# Side-chain changes in a nanobody modelled against a family 4 glycosyltransferase

The target was a glycosyltransferase family 4 protein from Gammaproteobacteria, possibly a single domain of it.

Target sequence: RAVRQQRDVFRILFVGNLYPQKNIICLLEAFARLRKDAPNVQLRIAGALAESGNASRVEETIRRLGLSGSVELLGSLKRRDLSREYAHAHVFVLPSLFEGYGLVNLEAAHFGLPLVLSNTGCAAELSARTRACRVVPIAIAHDRLSHKEVSGRSHTPAEQDVAALHAELSYVMQNYQELMEAGLTM

Starting nanobody (VHH): QVQLVESGGGSAQPGGSLRLSCAVSGSIGSIIIVGWFRQAPGKQRELVARIMGFEGFTNYADSVKGRFTISRDNGWNTVYLQSNSLKPEDSAVYYCNVRILNIRSYEFYDYWGQGTQVTVSS

A model of the two together, with the target as the first chain:
């Protein structure tokens, strides 16, 4: 477990290749709202960008929202560097429209991070085990999974999804000490 | 509902100090931001200082940095603005603001006090 820096910058970590189903545009919009309230926040995104077919959309959204100084695209990281990112982050976020099990969520939990996860994969199981896991109702319902629905929702996030993600990140930031302690005892 | 009552305003000489207080009462949900804003005649309301809920996150307008200090008590019942080295340009109505998150509805609510006048003579 690593000592997290509390007073200078609140660090939000996303891990995963930036495919549309990872819903990174929604995260960027929620992060932009958070920065209006809390300018000392940073979003760090670890994962392959060019392979996703989504890179130009992500970079354009960062530019359009004025986030170039506060969002860092780290690319694919080797395990040591990724472990360092987990150790320095304050919260892990994965707002995917769908996931399999979501092993990166378990990695973040292992480092004691508070989690903000969509209601996919192992999120419900983690949320039942710890207060450190917040679940956001973003996932596409199982009976609506299609390339068109995923692409449409990913490219033009629903207002309710952005608002929920913004609110849950704000909640974790407000309750950070309690949630961090809960994550460490899991 | 949430009520905010400012106090501690009044007249000061240039270089003087005032300590503004904001009493927060009512059904208090999750306060995520407390802040002080001010509005001079004919001008827009502007941020003076705020605290986000994560300890250590304070933000000050450039015009007050080094002179004003925002603080709060442990229970968020009272928010303070210690205003030192006052200048005539600091004359304004000062408003306390809290932003509350209802986590069940994902809605943010802003509450404002009625304001307290600060007048710094020339």
């Amino acid at each position: 477990r690593a000592v997290r820096q509390q007073r200078d910058v609140f660090r939000i970590l996303f891990v995963g290749n930036l495919y549309p189903q990872k819903n990174i545009i929604c995260l960027l919009e929620a992060f932009a709202r958070l920065r209006k309230d809390a300018p000392n926040v940073q979003l760090r995104i670890a994962g392959a960008l060019a392979e996703s077919g989504n890179a130009s959309r992500v970079e354009e959204t960062i530019r359009r929202l004025g986030l170039s100084g506060s969002v860092e695209l780290l690319g694919s990281l080797k395990r040591r560097d990724l472990s360092r990112e987990y150790a320095h982050a304050h919260v892990f976020v994965l707002p995917s429209l769908f996931e399999g099990y979501g092993l990166v969520n378990l990695e973040a939990a292992h480092f004691g991070l508070p989690l903000v996860l969509s209601n996919t994969g192992c999120a419900a199981e983690l949320s039942a085990r710890t207060r450190a896991c917040r679940v956001v109702p973003i996932a596409i319902a199982h009976d609506r999974l299609s390339h068109k629905e995923v692409s449409g929702r990913s490219h033009t996030p629903a207002e309710q999804d952005v608002a929920a993600l913004h609110a849950e990140l704000s909640y974790v930031m407000q309750n950070y000490q309690e949630l961090m302690e809960a994550g460490l005892t899991m | 509902q949430v009520q905010l009552v400012e106090s501690g305003g009044g007249s000061a000489q240039p270089g003087g100090s005032l300590r503004l207080s904001c009493a927060v009462s009512g059904s208090i949900g999750s306060i995520i931001i407390v802040g002080w804003f001010r509005q001079a005649p004919g001008k827009q309301r502007e941020l003076v200082a705020r605290i986000m809920g994560f300890e250590g996150f304070t933000n000050y307008a450039d015009s007050v940095k080094g002179r004003f200090t925002i603080s709060r008590d442990n229970g968020w019942n009272t928010v303070y603005l210690q205003s030192n080295s006052l200048k005539p340009e600091d004359s304004a109505v000062y408003y306390c603001n809290v932003r509350i998150l209802n986590i069940r509805s994902y809605e943010f609510y802003d509450y404002w006090g009625q304001g307290t006048q600060v007048t710094v003579s020339s």

The site combined a helical stretch of the target from Ala163 to Gln177, the region from Lys36 to Val41, and the segment from Gln6 to Phe10, along with nearby residues such as Pro137. Both chains were numbered sequentially, without an antibody numbering scheme. All structures and effects on binding were computed predictions, and none was measured.

## 1. E55D/F108G

Binder Glu55, in CDR2, only grazed target Gln6, while Phe108, in CDR3, lay against target His166, Ala167 and Ser170. With E55D/F108G in place, predicted binding fell sharply, and the starting design was kept.

The variant could not be placed reliably on the target. Glycine removed a whole ring from the helix surface, a plausible cause, but the two mutations were not separated here.

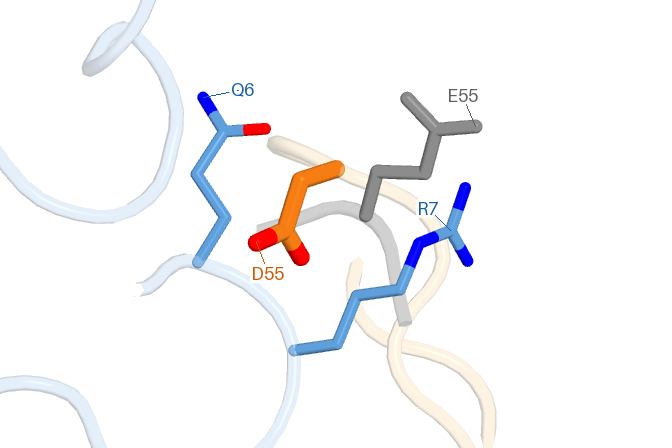
E55D laid onto the earlier design's pose near target Gln6 and Arg7, with the old side chain gray, the new one orange and target residues blue. Here and below, any dashes link polar atoms that lie close in one sampled model; the text follows the consensus of the predictions, so the two can differ.

## 2. R50F/F57Y

In CDR2, Arg50 hydrogen-bonded to the backbone of target Lys36, and Phe57 rested on target Val9, Phe10 and Met173. As long as R50F/F57Y was included, the binder was expected to perform far below the best design so far.

No dependable pose emerged. Phenylalanine cannot supply arginine's hydrogen bond, and tyrosine brings a hydroxyl to a largely nonpolar patch, so either mutation could have been responsible.

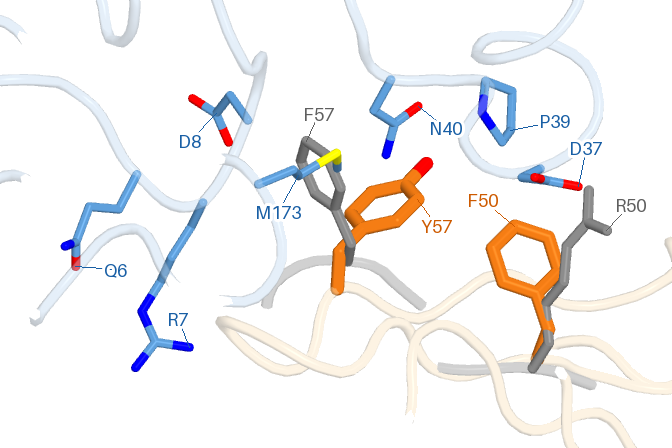
R50F/F57Y laid onto the earlier design's pose, with target residues including Asp8, Asp37, Pro39 and Met173.

## 3. G53K

Gly53, in CDR2, made only marginal contact with target Met173 and Gln174. In this model, G53K appeared to leave the binder better at binding the target, and it was carried forward.

Lys53 settled against target Gln174, probably giving it a surface that glycine lacked. Elsewhere, binder Leu101 reached target Ser170, while binder Met52 and Phe57 lost contact with target Asp37 and Phe10, respectively.

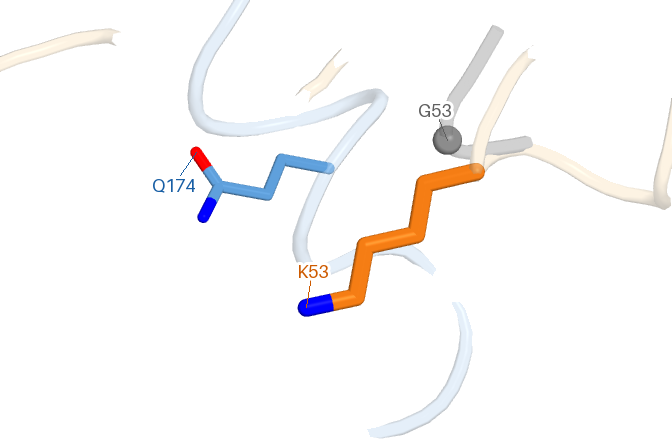
G53K beside target Gln174.

## 4. Y106G

Tyr106, in CDR3, covered target Pro137, Ala164, Ala167 and Glu168, and hydrogen-bonded to Glu168. If tested, Y106G was expected to come out far behind the best design so far.

The model found no convincing placement for this variant. Small alanine side chains leave room for a ring to lie close to a helix, and losing both that ring and its hydrogen bond probably removed an anchor.

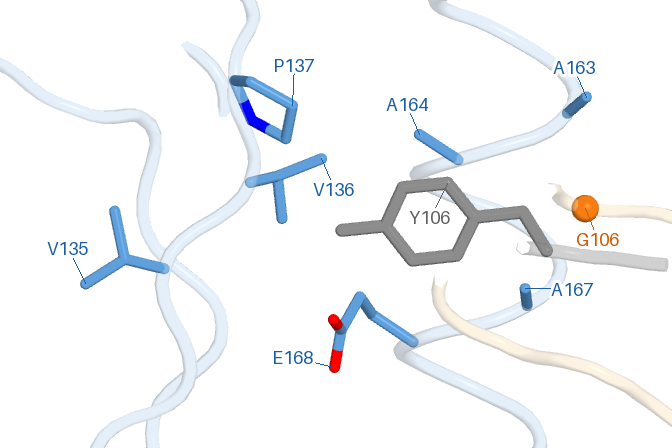
Y106G laid onto the earlier design's pose, near target Pro137, Ala164, Ala167 and Glu168.

## 5. E55W/I100V

Binder Glu55 now brushed target Tyr176, and Ile100, in CDR3, had no persistent target contact. With E55W/I100V in place, predicted binding rose, and both mutations were carried forward.

Trp55 contacted target Gln6, Phe10, His90, Met173 and Tyr176, and hydrogen-bonded to the Met173 backbone. Val100 stayed off the target. Binder Phe54 traded target Phe10 for Gln177, and binder Asn59 left target Pro39. A large ring among aromatic and methionine side chains was the likelier explanation, although neither mutation was tried alone.

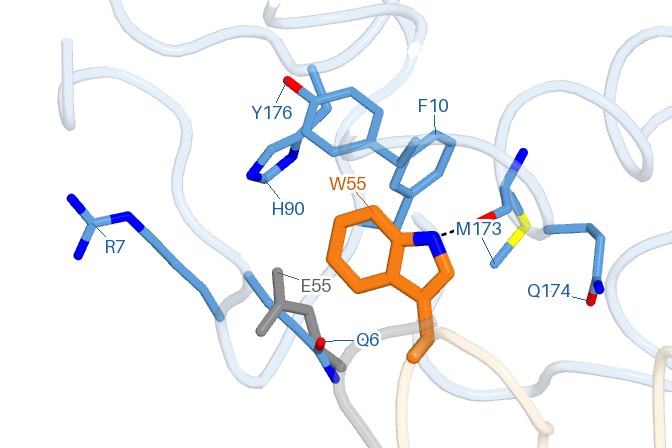
E55W among target residues including Gln6, Phe10, His90, Met173 and Tyr176.

## 6. R99I/Y106D

Arg99, in CDR3, formed a salt bridge with target Asp37, and binder Tyr106 still spanned the patch from target Pro137 to Glu168. As long as R99I/Y106D was included, the binder was predicted to underperform the best design so far by a wide margin.

The pose was too uncertain to interpret. Isoleucine cannot form a salt bridge, and aspartate would put a negative charge near target Glu168 in place of a ring. Their shares of the loss were unknown.

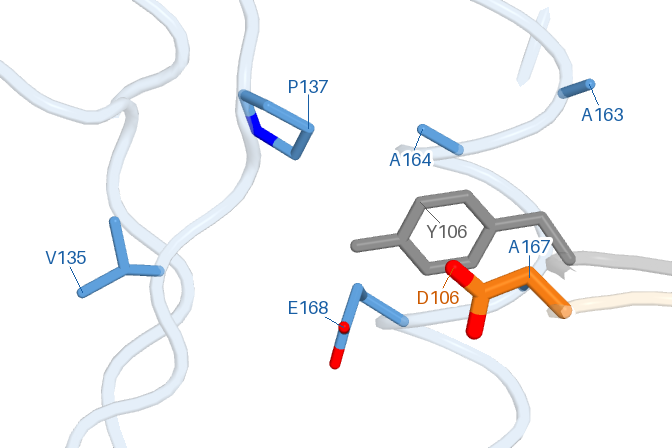
Y106D laid onto the earlier design's pose, near target Pro137, Ala164, Ala167 and Glu168.

## 7. F108E

Binder Phe108 sat against target His166, Ala167 and Ser170. In this model, F108E appeared to leave the binder much worse at binding the target.

Glu108 lay close to the like-charged target Asp37. Binder Arg99 lost its packing against Asp37, and Leu101 left target Ser170, although binder Phe54 gained a backbone hydrogen bond to target Arg7. Repulsion probably compounded the loss of the ring.

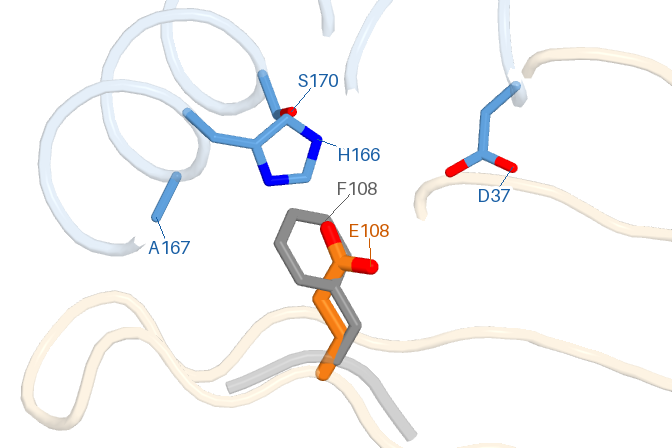
F108E with target Asp37, His166, Ala167 and Ser170.

## 8. I33W/F54I

Ile33, in CDR1, touched target Asp37, and Phe54, in CDR2, lay along target Gln174, Tyr176 and Gln177. If tested, I33W/F54I was expected to come out about level with the best design so far, and it was not adopted.

Trp33 kept the Asp37 contact, hydrogen-bonded to that residue's backbone and reached target Pro39. Ile54 retained only target Gln174. A gain may have offset a loss, or both changes may have mattered little.

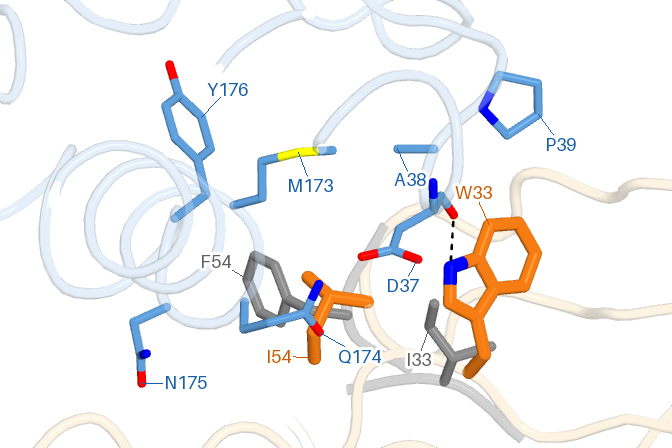
I33W/F54I with target residues including Asp37, Pro39, Gln174 and Tyr176.

## 9. T58S/I103L

Thr58, in CDR2, made no lasting target contact, whereas Ile103, in CDR3, fitted against target Ala167, Glu168 and Tyr171. With T58S/I103L in place, predicted binding fell.

Ser58 skimmed target Pro39, and Leu103 kept Ala167 and Tyr171 but not Glu168. Leucine's different branching may have suited the helix less well, though an effect of the serine could not be excluded.

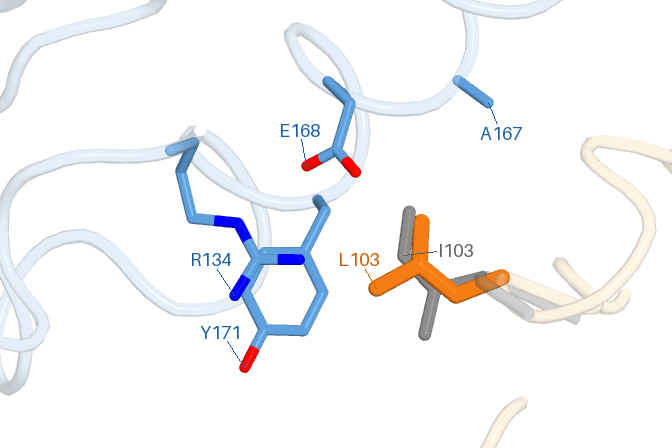
I103L with target Arg134, Ala167, Glu168 and Tyr171.

## 10. I33M

Binder Ile33 rested against target Asp37. As long as I33M was included, the binder was predicted to track the best design so far closely, and isoleucine was retained.

Met33 made the same contact, suggesting that this position did not depend on one particular hydrophobic shape.

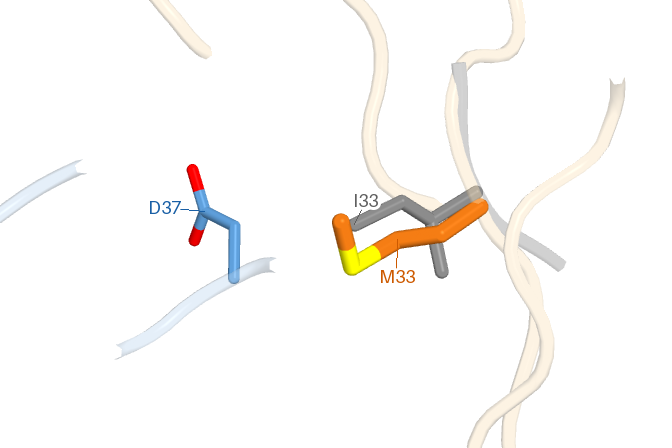
I33M beside target Asp37.

## 11. I103P

Binder Ile103 bridged target Ala167, Glu168 and Tyr171. In this model, I103P appeared to leave the binder far worse at binding the target.

Pro103 held only Tyr171, and a new backbone hydrogen bond from binder Gly29 to target Gln174 did not compensate. Proline's shorter reach probably left the helix less covered, and its rigid backbone may also have strained CDR3.

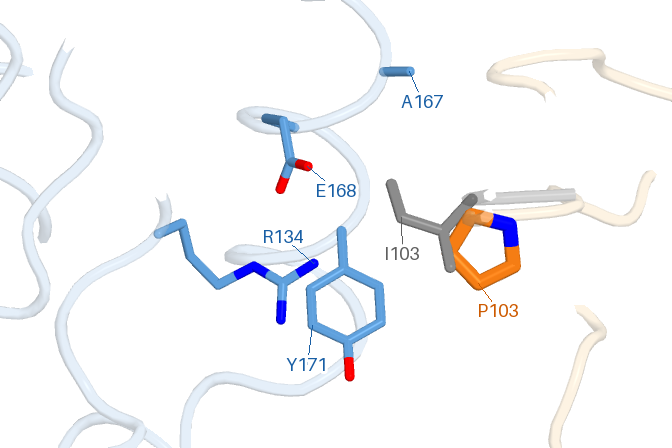
I103P with target Arg134, Ala167, Glu168 and Tyr171.

## 12. F108T

The ring of binder Phe108 covered target His166, Ala167 and Ser170. If tested, F108T was expected to finish well behind the best design so far.

Thr108 scarcely reached His166. Binder Phe54 lost target Tyr176 and Gln177, and Arg99 lost its packing against target Asp37, while Asn59 regained target Pro39. Because an uncharged replacement also fared badly, the missing ring seemed the common cause at position 108.

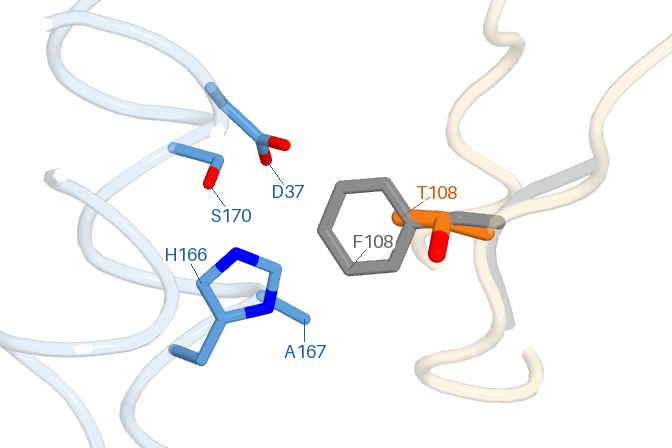
F108T with target Asp37, His166, Ala167 and Ser170.

## 13. F57W

By this stage, binder Phe57 contacted target Asp8, Val9 and Asn40. With F57W in place, predicted binding rose, and the mutation was carried forward.

Trp57 kept those contacts, extended to target Arg7, Phe10 and Met173, and hydrogen-bonded to the Arg7 backbone. Neighboring binder Trp55 lost target His90. The larger indole probably filled this area more completely, while offering an NH donor that phenylalanine lacks.

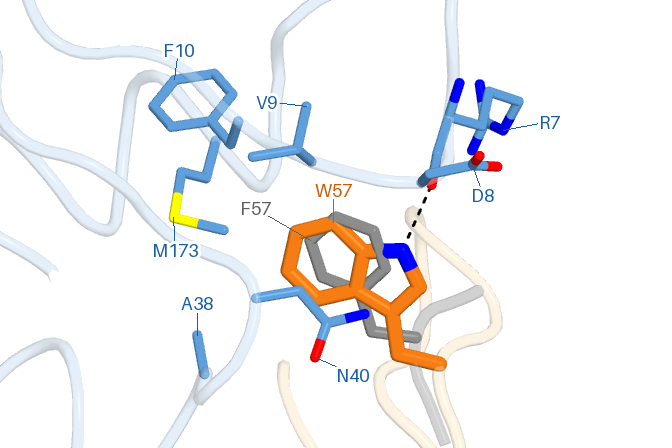
F57W among target residues including Arg7, Asp8, Val9, Phe10, Asn40 and Met173.

## 14. R99N

Binder Arg99 lay against target Asp37 and paired with its charge. As long as R99N was included, the binder was expected to underperform the best design so far.

Asn99 made only slight contact with Asp37, and binder Arg50 also lost its packing there. A short, neutral amide apparently could not replace arginine's reach and positive charge.

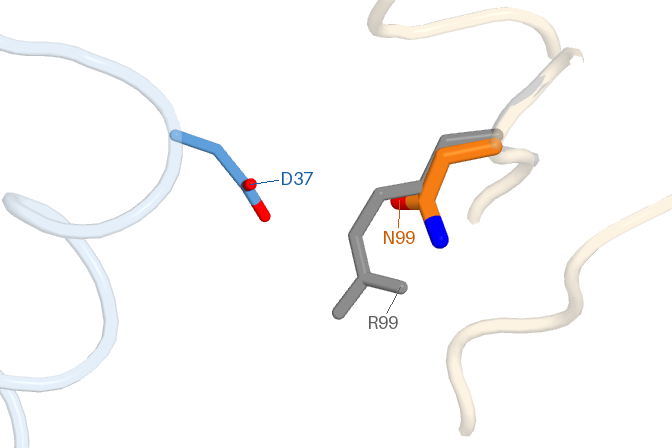
R99N beside target Asp37.

## 15. Y106V

Binder Tyr106 lay over target Pro137, Ala164, Ala167 and Glu168, with a hydrogen bond to the last. In this model, Y106V appeared to leave the binder worse at binding the target.

Val106 touched only target Ala163 and Ala164, and binder Arg50 lost its packing against target Asp37. The penalty was smaller than for glycine in an earlier background, consistent with valine preserving some nonpolar contact but no hydrogen bond.

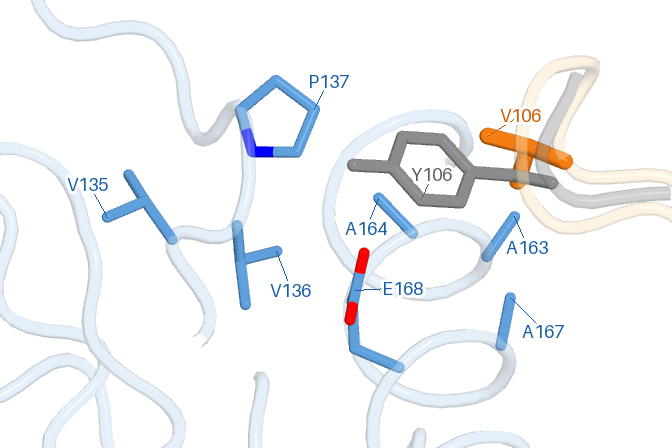
Y106V with target residues including Pro137, Ala163, Ala164, Ala167 and Glu168.

## The best design and what the predictions favored

The best design overall was variant 13, carrying G53K/E55W/F57W/I100V. Its interface was modelled with confidence, and it was predicted to bind far better than the starting nanobody.

Final sequence: QVQLVESGGGSAQPGGSLRLSCAVSGSIGSIIIVGWFRQAPGKQRELVARIMKFWGWTNYADSVKGRFTISRDNGWNTVYLQSNSLKPEDSAVYYCNVRVLNIRSYEFYDYWGQGTQVTVSS

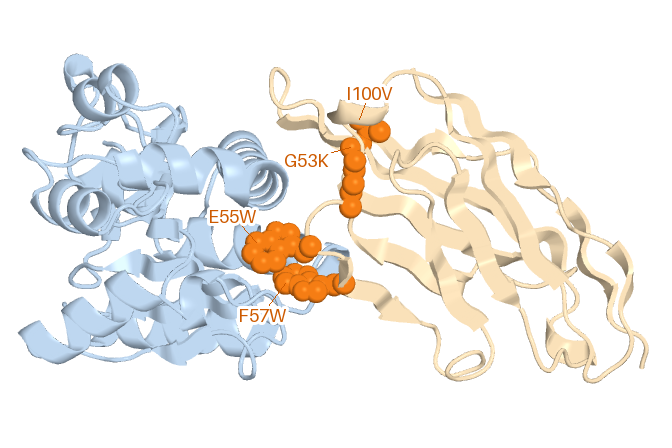
The whole final complex, with the target pale blue, the binder pale orange and side chains that differ from the start as orange spheres.

In CDR3, the predictions favored keeping the original side chains along the target helix: Tyr106 for its ring and hydrogen bond to target Glu168, Phe108 over target His166, Ala167 and Ser170, and Ile103 between target Ala167 and Tyr171. Target Asp37 was best served by the long, positive side chain of binder Arg99. Binder Arg50 also lay there but was never varied alone.

In CDR2, the predictions favored large aromatics that could also hydrogen-bond to the target backbone. Trp57, and probably Trp55, suited the area around target Arg7, Phe10 and Met173. Lysine was preferred to glycine at binder position 53, although its contact with target Gln174 was not evident in the final model. Binder position 33 appeared tolerant of other hydrophobic residues.

The predictions argued against small side chains at binder positions 106 and 108, proline at 103, loss of the arginine at 99, and an added negative charge near target Asp37.